Student: The target is a DUF86 domain-containing protein from Chloroflexota, and its site is a mostly helical surface with an adjoining loop. The binder is a nanobody.

Target sequence: MTRGQQIYCRDILDRIRRIESYTSGGREAFIASELSQDGVIRSLEVIGEVVKRMDLSLLAQHPDIAWSDFAGFRDVLIHQYNNVRIDLVWRFAQEDLPALKQAVTALLRHLEDAADSSGALSDG

Starting nanobody: AVQLQASGGGFVQPGGSLRLSCAASGFTIDGSQMGWFRQAPGKEREFVSAISWNGGSTYYADSVKGRFTISRDNSKNTVYLQMNSLRAEDTATYYCARGEPFAFKIRTRPEDYEVWGQGTQVTVSS

Predicted starting complex, target first:
């Protein structure tokens, strides 16, 4: 049953959309907003926890994403000076988030297609 | 000054092995995606391998998969490329490069990398 994995993909996509929202006002607005900064960091934490629970075979469909590194990123962030942490999360949102969104969207579509095909192939 | 120094190249017979090293000075490789590229005469620089910033993910060009292994030792500020089962077509100048800190997408294009080392020559000939 792929239902739980679909839920995980949707949870990641929800957090990606939140990060997009928190960063939509540009870099200077992001630097000035502790609320936006905290929102991005929390969303990254959730993404890292969800990725740990996803099937490795699914993640392997997108080997150009360093999935295993998400678990360590929270620990990196909490050990940084504030300005370095802000820069890291900003760059993630600008430079890595689109690829992550694309990969998770494709995984979700794959899971939805597999569920439809399994239902269609089920003899009941 | 920020420098990457690639070394370990040389002459080797087909089927042989070499281990390349890329030592960084002026910055830490901890937190950076690192990559190896190569360029044969008359060809464009091509991707060989990359390793994620914490070493948990590795990626290889199809032409070297199964024969080459990238690794990193952050305590020595060094990246390695173990090259086994070498072939004549592996002959090239090999370059190491540093990407942006904490990138999660594996980068395979030369323009995605910020700092480049001097190359080391690998020649595979019988």
């Amino acid at each position: 049953m792929t239902r739980g994995q679909q839920i995980y993909c949707r949870d990641i996509l929800d957090r990606i959309r939140r990060i997009e929202s928190y960063t939509s006002g540009g870099r200077e607005a992001f630097i000035a907003s502790e609320l936006s900064q905290d929102g991005v960091i929390r969303s990254l934490e959730v993404i890292g926890e969800v990725v740990k629970r996803m099937d490795l075979s699914l993640l392997a469909q997108h080997p150009d994403i360093a999935w295993s590194d998400f678990a360590g990123f929270r620990d990196v962030l909490i050990h940084q000076y504030n300005n370095v942490r802000i820069d890291l999360v900003w760059r993630f949102a600008q430079e890595d988030l689109p690829a992550l969104k694309q990969a998770v969207t494709a995984l979700l579509r794959h899971l939805e297609d597999a569920a439809d095909s399994s239902g269609a192939l089920s003899d009941g | 000054a920020v420098q990457l120094q690639a070394s370990g190249g040389g002459f080797v017979q087909p089927g042989g092995s070499l281990r390349l090293s890329c030592a960084a000075s002026g910055f830490t490789i901890d937190g950076s995606q690192m990559g190896w590229f190569r360029q044969a005469p008359g060809k464009e620089r091509e991707f060989v391998s990359a390793i994620s910033w914490n070493g948990g993910s590795t990626y290889y060009a199809d032409s070297v998969k199964g024969r080459f292994t990238i690794s990193r030792d952050n305590s020595k500020n060094t990246v390695y490329l173990q090259m086994n089962s070498l072939r004549a077509e592996d002959t090239a100048t090999y370059y190491c490069a540093r990407g942006e800190p904490f990138a999660f997408k594996i980068r395979t294009r030369p323009e995605d990398y910020e700092v480049w080392g001097q190359g080391t020559q690998v020649t595979v000939s019988s």

How do they meet?

Tutor: All structures and binding effects here are computed predictions, not laboratory measurements. Numbering runs sequentially along each chain, without an antibody scheme. The binder's CDR2 lies against target residues P63, A66, S68 and D69 and reaches toward V76. Its CDR3 meets the target's loop at D64 and A66, a hydrophobic patch including F70, F73 and F92, and the acidic D96.

Student: The first trial is F104→H, in CDR3. What happens?

Tutor: It underperforms the start in silico. F104 rests against the target's D69, F70, F73, F92 and D96, while its backbone hydrogen-bonds to A66 and D96. With histidine, no reliable binding arrangement emerges. A smaller, more polar ring probably suits those aromatic neighbours poorly. The start remains the working design.

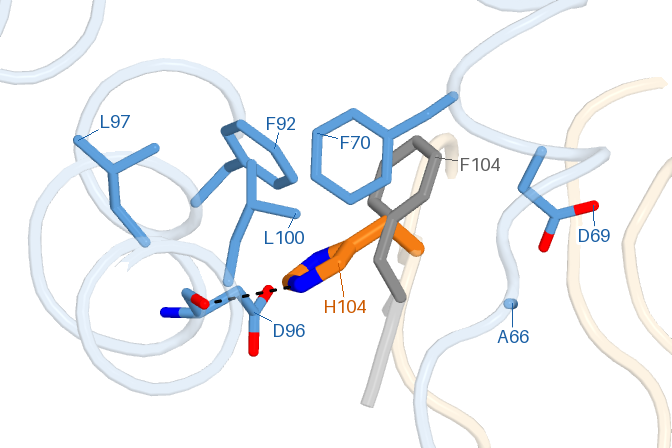
F104→H is shown with the old side chain in gray, the new one in orange and target residues, including F70, F92 and D96, in blue. The close-ups each come from a single predicted structure, whose polar contacts are dashed; the text goes by what most predictions agree on, which may be fewer bonds.

Student: What about G56→I, in CDR2?

Tutor: That scores below the working design. The glycine's backbone hydrogen-bonds to target S68, and the variant cannot be placed with confidence. A branched side chain may crowd this spot or restrict the loop's shape.

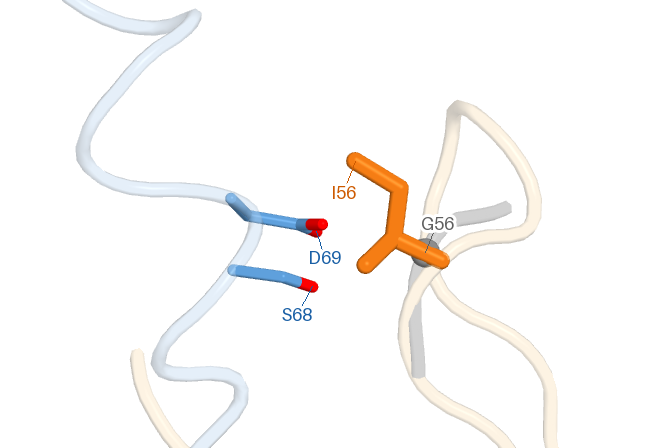
G56→I is laid onto the earlier design's pose beside target S68 and D69.

Student: How does R107→Q, in CDR3, fare?

Tutor: It is a poorer predicted binder. Arginine forms a salt bridge with target D96, which neutral glutamine cannot reproduce. Losing that charge pair is a plausible cause, although the variant's pose is too uncertain to show what glutamine does instead.

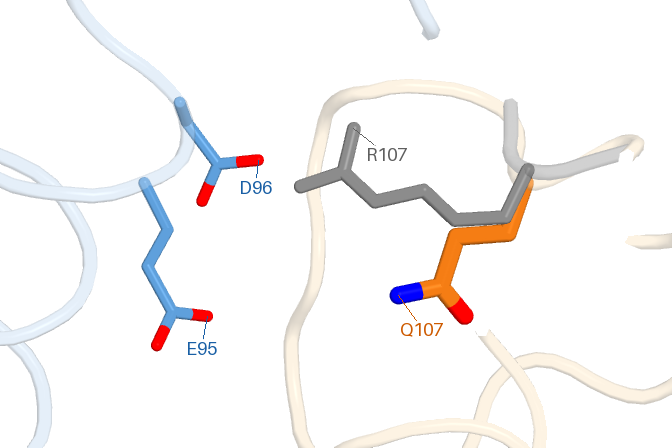
R107→Q appears with target E95 and D96.

Student: And next door, I106→W?

Tutor: It underperforms in silico. I106 lies against target D64, and their backbones share a hydrogen bond. The tryptophan variant has no dependable pose, so I can only infer that its bulky ring disturbs this close approach to the target's loop.

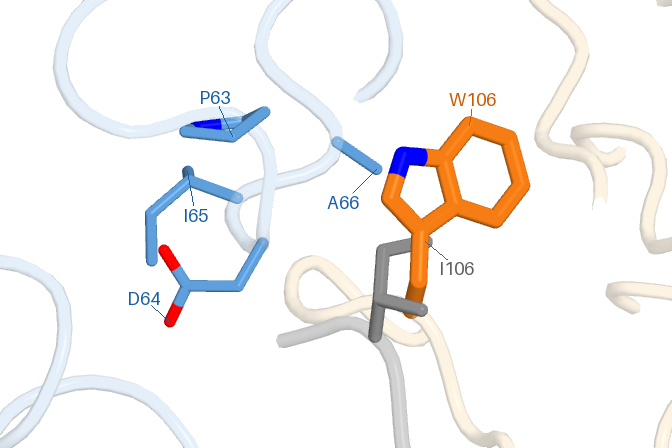
I106→W is drawn beside target P63, D64, I65 and A66.

Student: What does I106→V do?

Tutor: This also scores below the working design. Valine keeps isoleucine's branching but is a carbon shorter, and the fit against target D64 is no longer predicted with any certainty. Since both larger and smaller residues do worse, isoleucine's particular shape may matter.

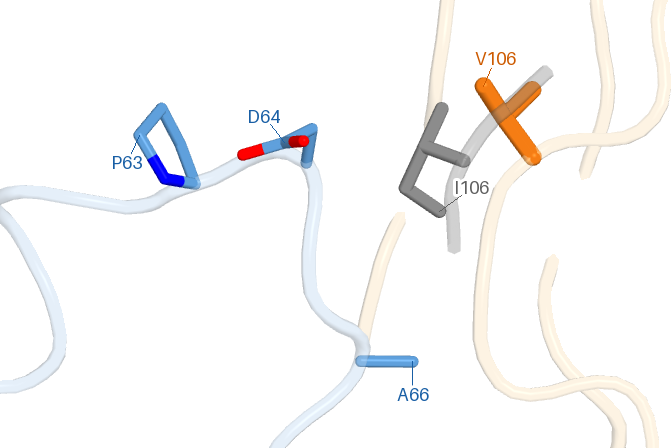
I106→V is shown near target P63, D64 and A66.

Student: Back in CDR2, how does G56→A compare?

Tutor: Alanine gives a poorer predicted binder. The placement is unreliable, leaving the fate of the backbone bond to target S68 unknown. That even a methyl group is unfavourable suggests tight space, or a backbone conformation that glycine adopts most easily.

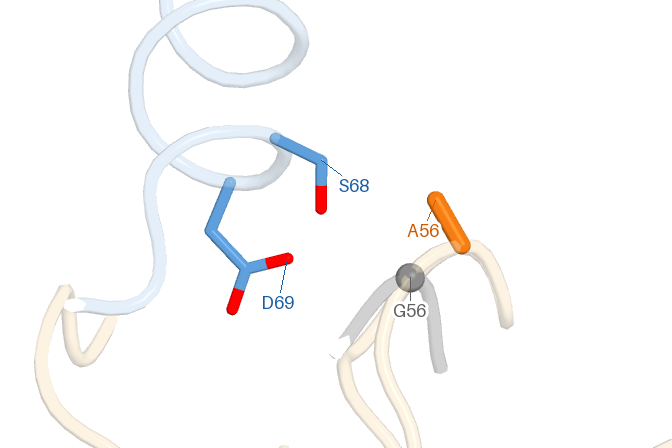
G56→A appears alongside target S68 and D69.

Student: What comes of K105→I, in CDR3?

Tutor: It outperforms the working design in silico and is carried forward. Lysine makes a salt bridge to target D64, touches A99 and hydrogen-bonds through its backbone to D96. Isoleucine gives up those polar links and nestles against D96 and A99. A compact hydrophobic side chain seems to suit this helical surface better than a long charged one, even at the price of a salt bridge.

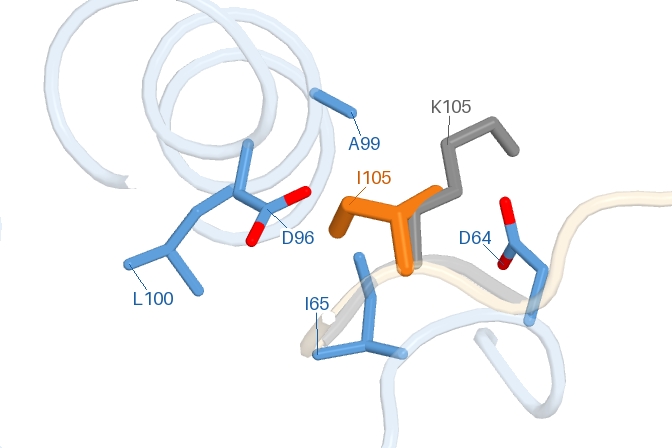
K105→I is shown among target D64, I65, D96, A99 and L100.

Student: With I105 in place, what about E100→Y, also in CDR3?

Tutor: It scores below the new working design. In that design, E100 forms a salt bridge with target R91, though it also sits near the negative E95. Tyrosine only grazes either residue. Removing the repulsion apparently does not repay the lost attraction.

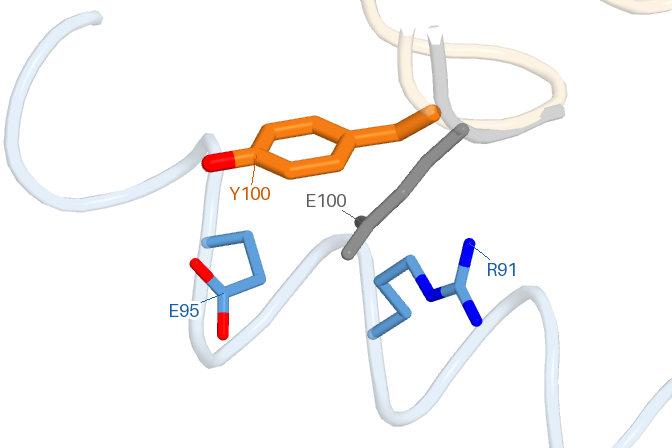
E100→Y is drawn with target R91 and E95.

Student: How does I106→K turn out?

Tutor: The variant is a poorer predicted binder. Lysine keeps the backbone bond and packing with target D64 and adds a salt bridge to it. Elsewhere, however, binder G56 and S57 lose hydrogen bonds to target S68, and binder Y59 loses contact with target P63. Replacing isoleucine may shift how the nanobody sits, so a local gain needs weighing against the whole interface.

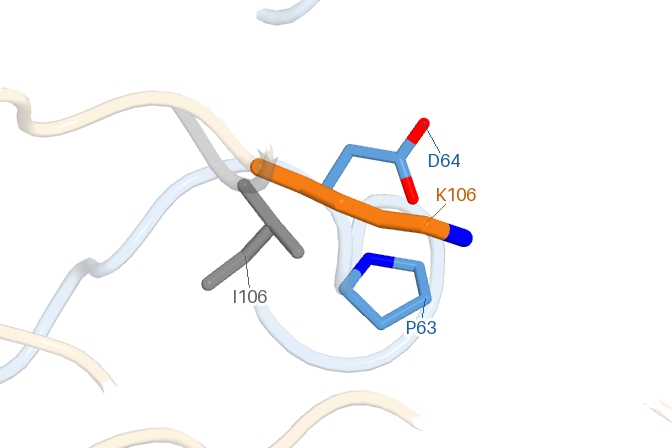
I106→K appears beside target P63 and D64.

Student: What is the result for F104→Y?

Tutor: It scores far below the working design. Tyrosine adds only a hydroxyl, yet phenylalanine's fit among target F70, F73 and F92 gives way to a complex too uncertain to interpret. Together with the histidine result, this suggests a snug, nonpolar site that accommodates polar groups badly.

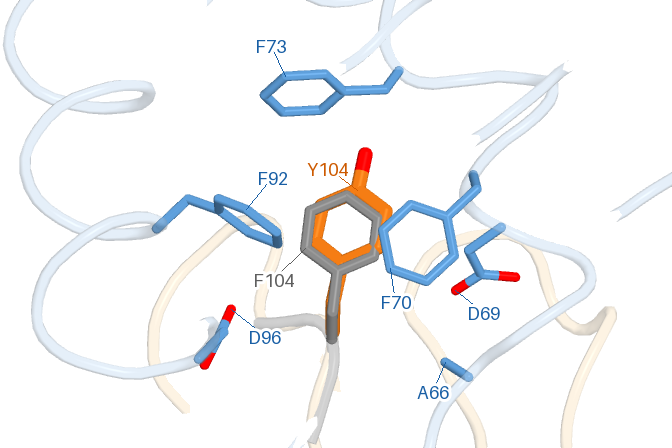
F104→Y is shown with target residues including F70, F73, F92 and D96.

Student: And I105→R?

Tutor: That underperforms by a wide margin in silico. Isoleucine sits against target D96 and A99, whereas the arginine variant has no trustworthy placement. Lysine and arginine both trail isoleucine here, so close nonpolar packing probably counts for more than positive charge, despite the acidic residues nearby.

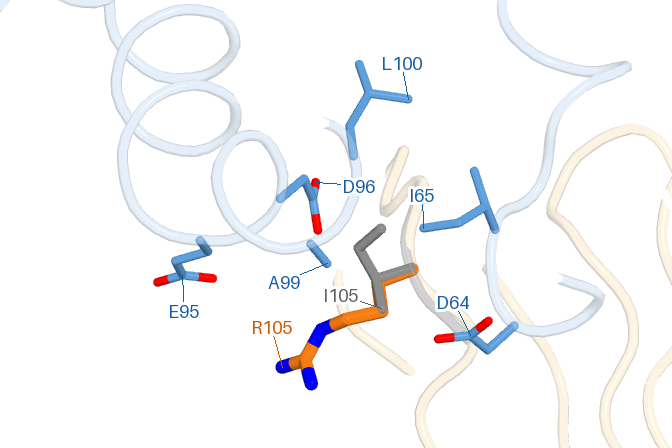
I105→R is drawn amid target residues including D64, E95, D96 and A99.

Student: Where does G56→K land?

Tutor: It scores below the working design. Where glycine offers a backbone hydrogen bond to target S68, lysine hardly reaches S68 or D69 and makes no salt bridge. As with alanine and isoleucine, the side chain may interfere with the loop's preferred shape.

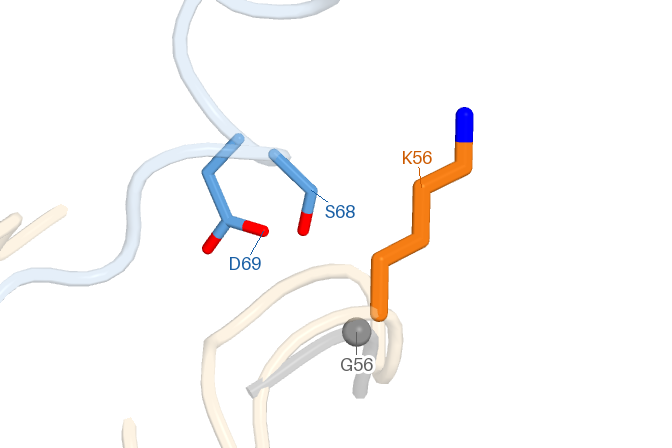
G56→K is pictured with target S68 and D69.

Student: What happens with I106→T?

Tutor: Threonine makes a poorer predicted binder. It is branched like isoleucine, but smaller and polar, and no credible pose shows whether the contact with target D64 survives. Alongside tryptophan, valine and lysine, it suggests that isoleucine's size and hydrophobic shape help seat this part of CDR3.

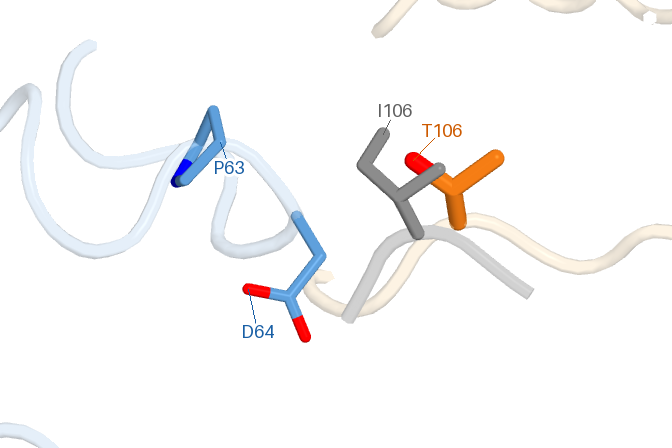
I106→T is shown next to target P63 and D64.

Student: How about N54→S, in CDR2?

Tutor: This is a better predicted binder, and it becomes the working design, retaining I105. Asparagine hydrogen-bonds to target D69 and presses against it, while serine keeps a hydrogen bond without that packing. The shorter side chain may reach the carboxylate with less crowding, but the contacts alone do not explain the gain.

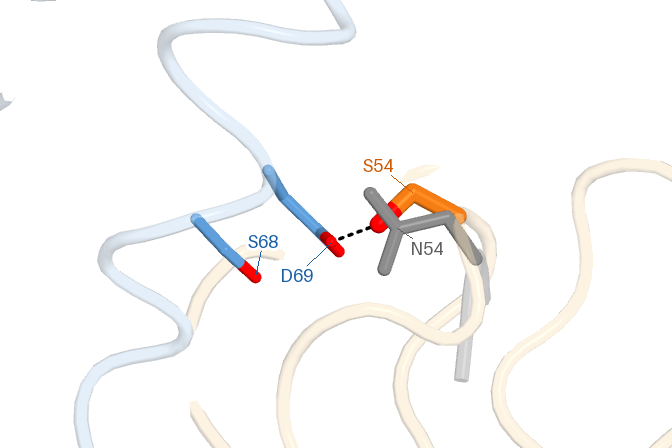
N54→S appears with target S68 and D69.

Student: In the same loop, what does S52→R give?

Tutor: A much poorer predicted binder. S52 also hydrogen-bonds to target D69. Arginine could in principle pair with that aspartate, but the prediction settles on no convincing arrangement. It is probably too large for a position where a small hydroxyl already reaches its partner.

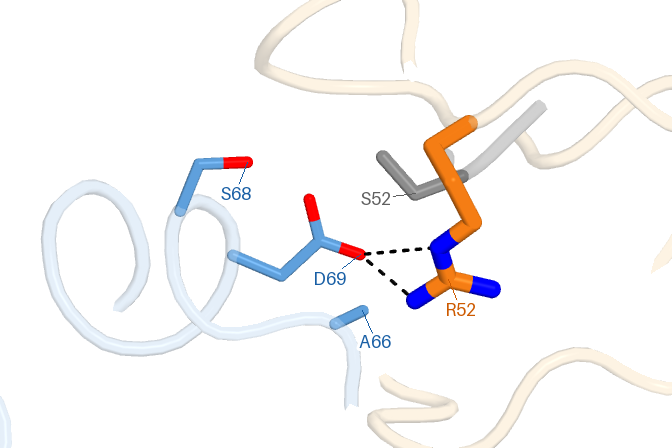
S52→R is drawn near target A66, S68 and D69.

Student: And S57→K, further along CDR2?

Tutor: It underperforms in silico. In the working design, serine touches target A66 and hydrogen-bonds with S68 through both side chain and backbone. Lysine keeps the A66 contact but trades the S68 bonds for packing against target P63 and a hydrogen bond to its backbone. Binder I105 also gains contact with target I65. The links to S68 appear to be worth more than these additions.

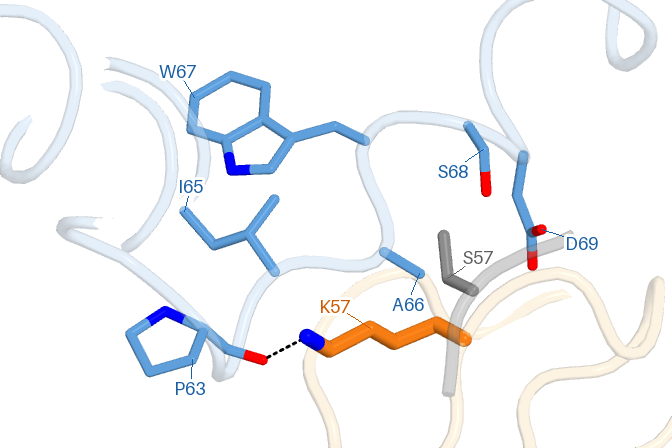
S57→K is shown with target residues including P63, I65, A66 and S68.

Student: What does W53→F do in CDR2?

Tutor: It scores above the working design and is kept. Phenylalanine retains the packing against target D69, F73 and V76 and the backbone bond to D69, losing tryptophan's side-chain hydrogen bond. Binder S54 gains a hydrogen bond to target S68 and a backbone bond to D69, and binder F102 now reaches target L77, while binder G56 loses its bond to S68. The smaller ring may let its neighbours settle closer.

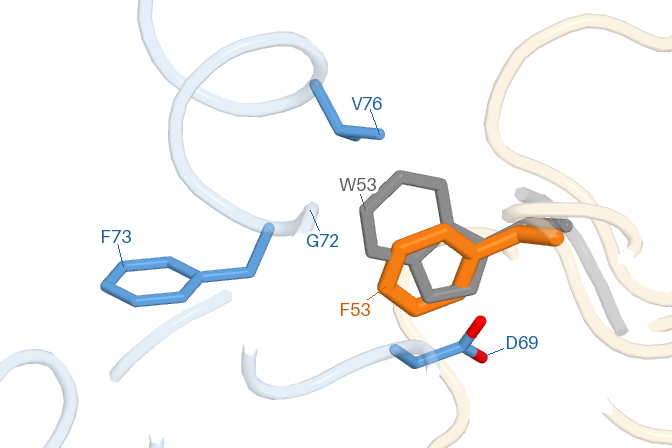
W53→F is pictured beside target D69, G72, F73 and V76.

Student: Which design comes out best overall?

Tutor: The one carrying W53→F + N54→S + K105→I. It is a far better predicted binder than the start, though confidence in its modelled interface is only moderate.

Final sequence: AVQLQASGGGFVQPGGSLRLSCAASGFTIDGSQMGWFRQAPGKEREFVSAISFSGGSTYYADSVKGRFTISRDNSKNTVYLQMNSLRAEDTATYYCARGEPFAFIIRTRPEDYEVWGQGTQVTVSS

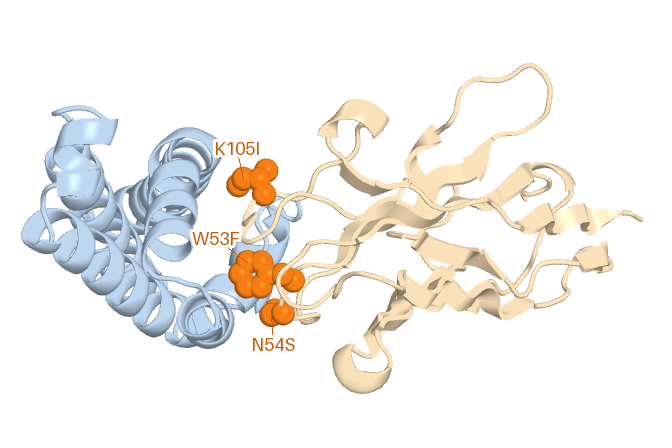
The whole final complex shows the target in pale blue and the binder in pale orange, with the changed side chains F53, S54 and I105 as orange spheres.

Student: So what does this target want from a binder?

Tutor: The predictions favor a hydrophobic centre with well-placed polar contacts around it. In CDR3, that means phenylalanine at 104 against target F70, F73 and F92. Binder F102 covers the adjoining patch around target V76, L77 and L88, although no trial varies it. Isoleucine is favored at 105, against target I65, D96 and A99, and at 106, whose backbone pairs with target D64. Charge is favored at binder E100 and R107, opposite target R91 and D96 respectively.

In CDR2, the predictions favor phenylalanine at 53, small hydrogen-bonding serines at 52, 54 and 57 around target S68 and D69, and glycine at 56. They disfavor polar rings at 104, side chains at 56, the tested replacements for I106, and loss of the charge pairs at 100 and 107. They also argue against long positive residues at 52, 56, 57, 105 or 106, however inviting the target's nearby acidic groups look.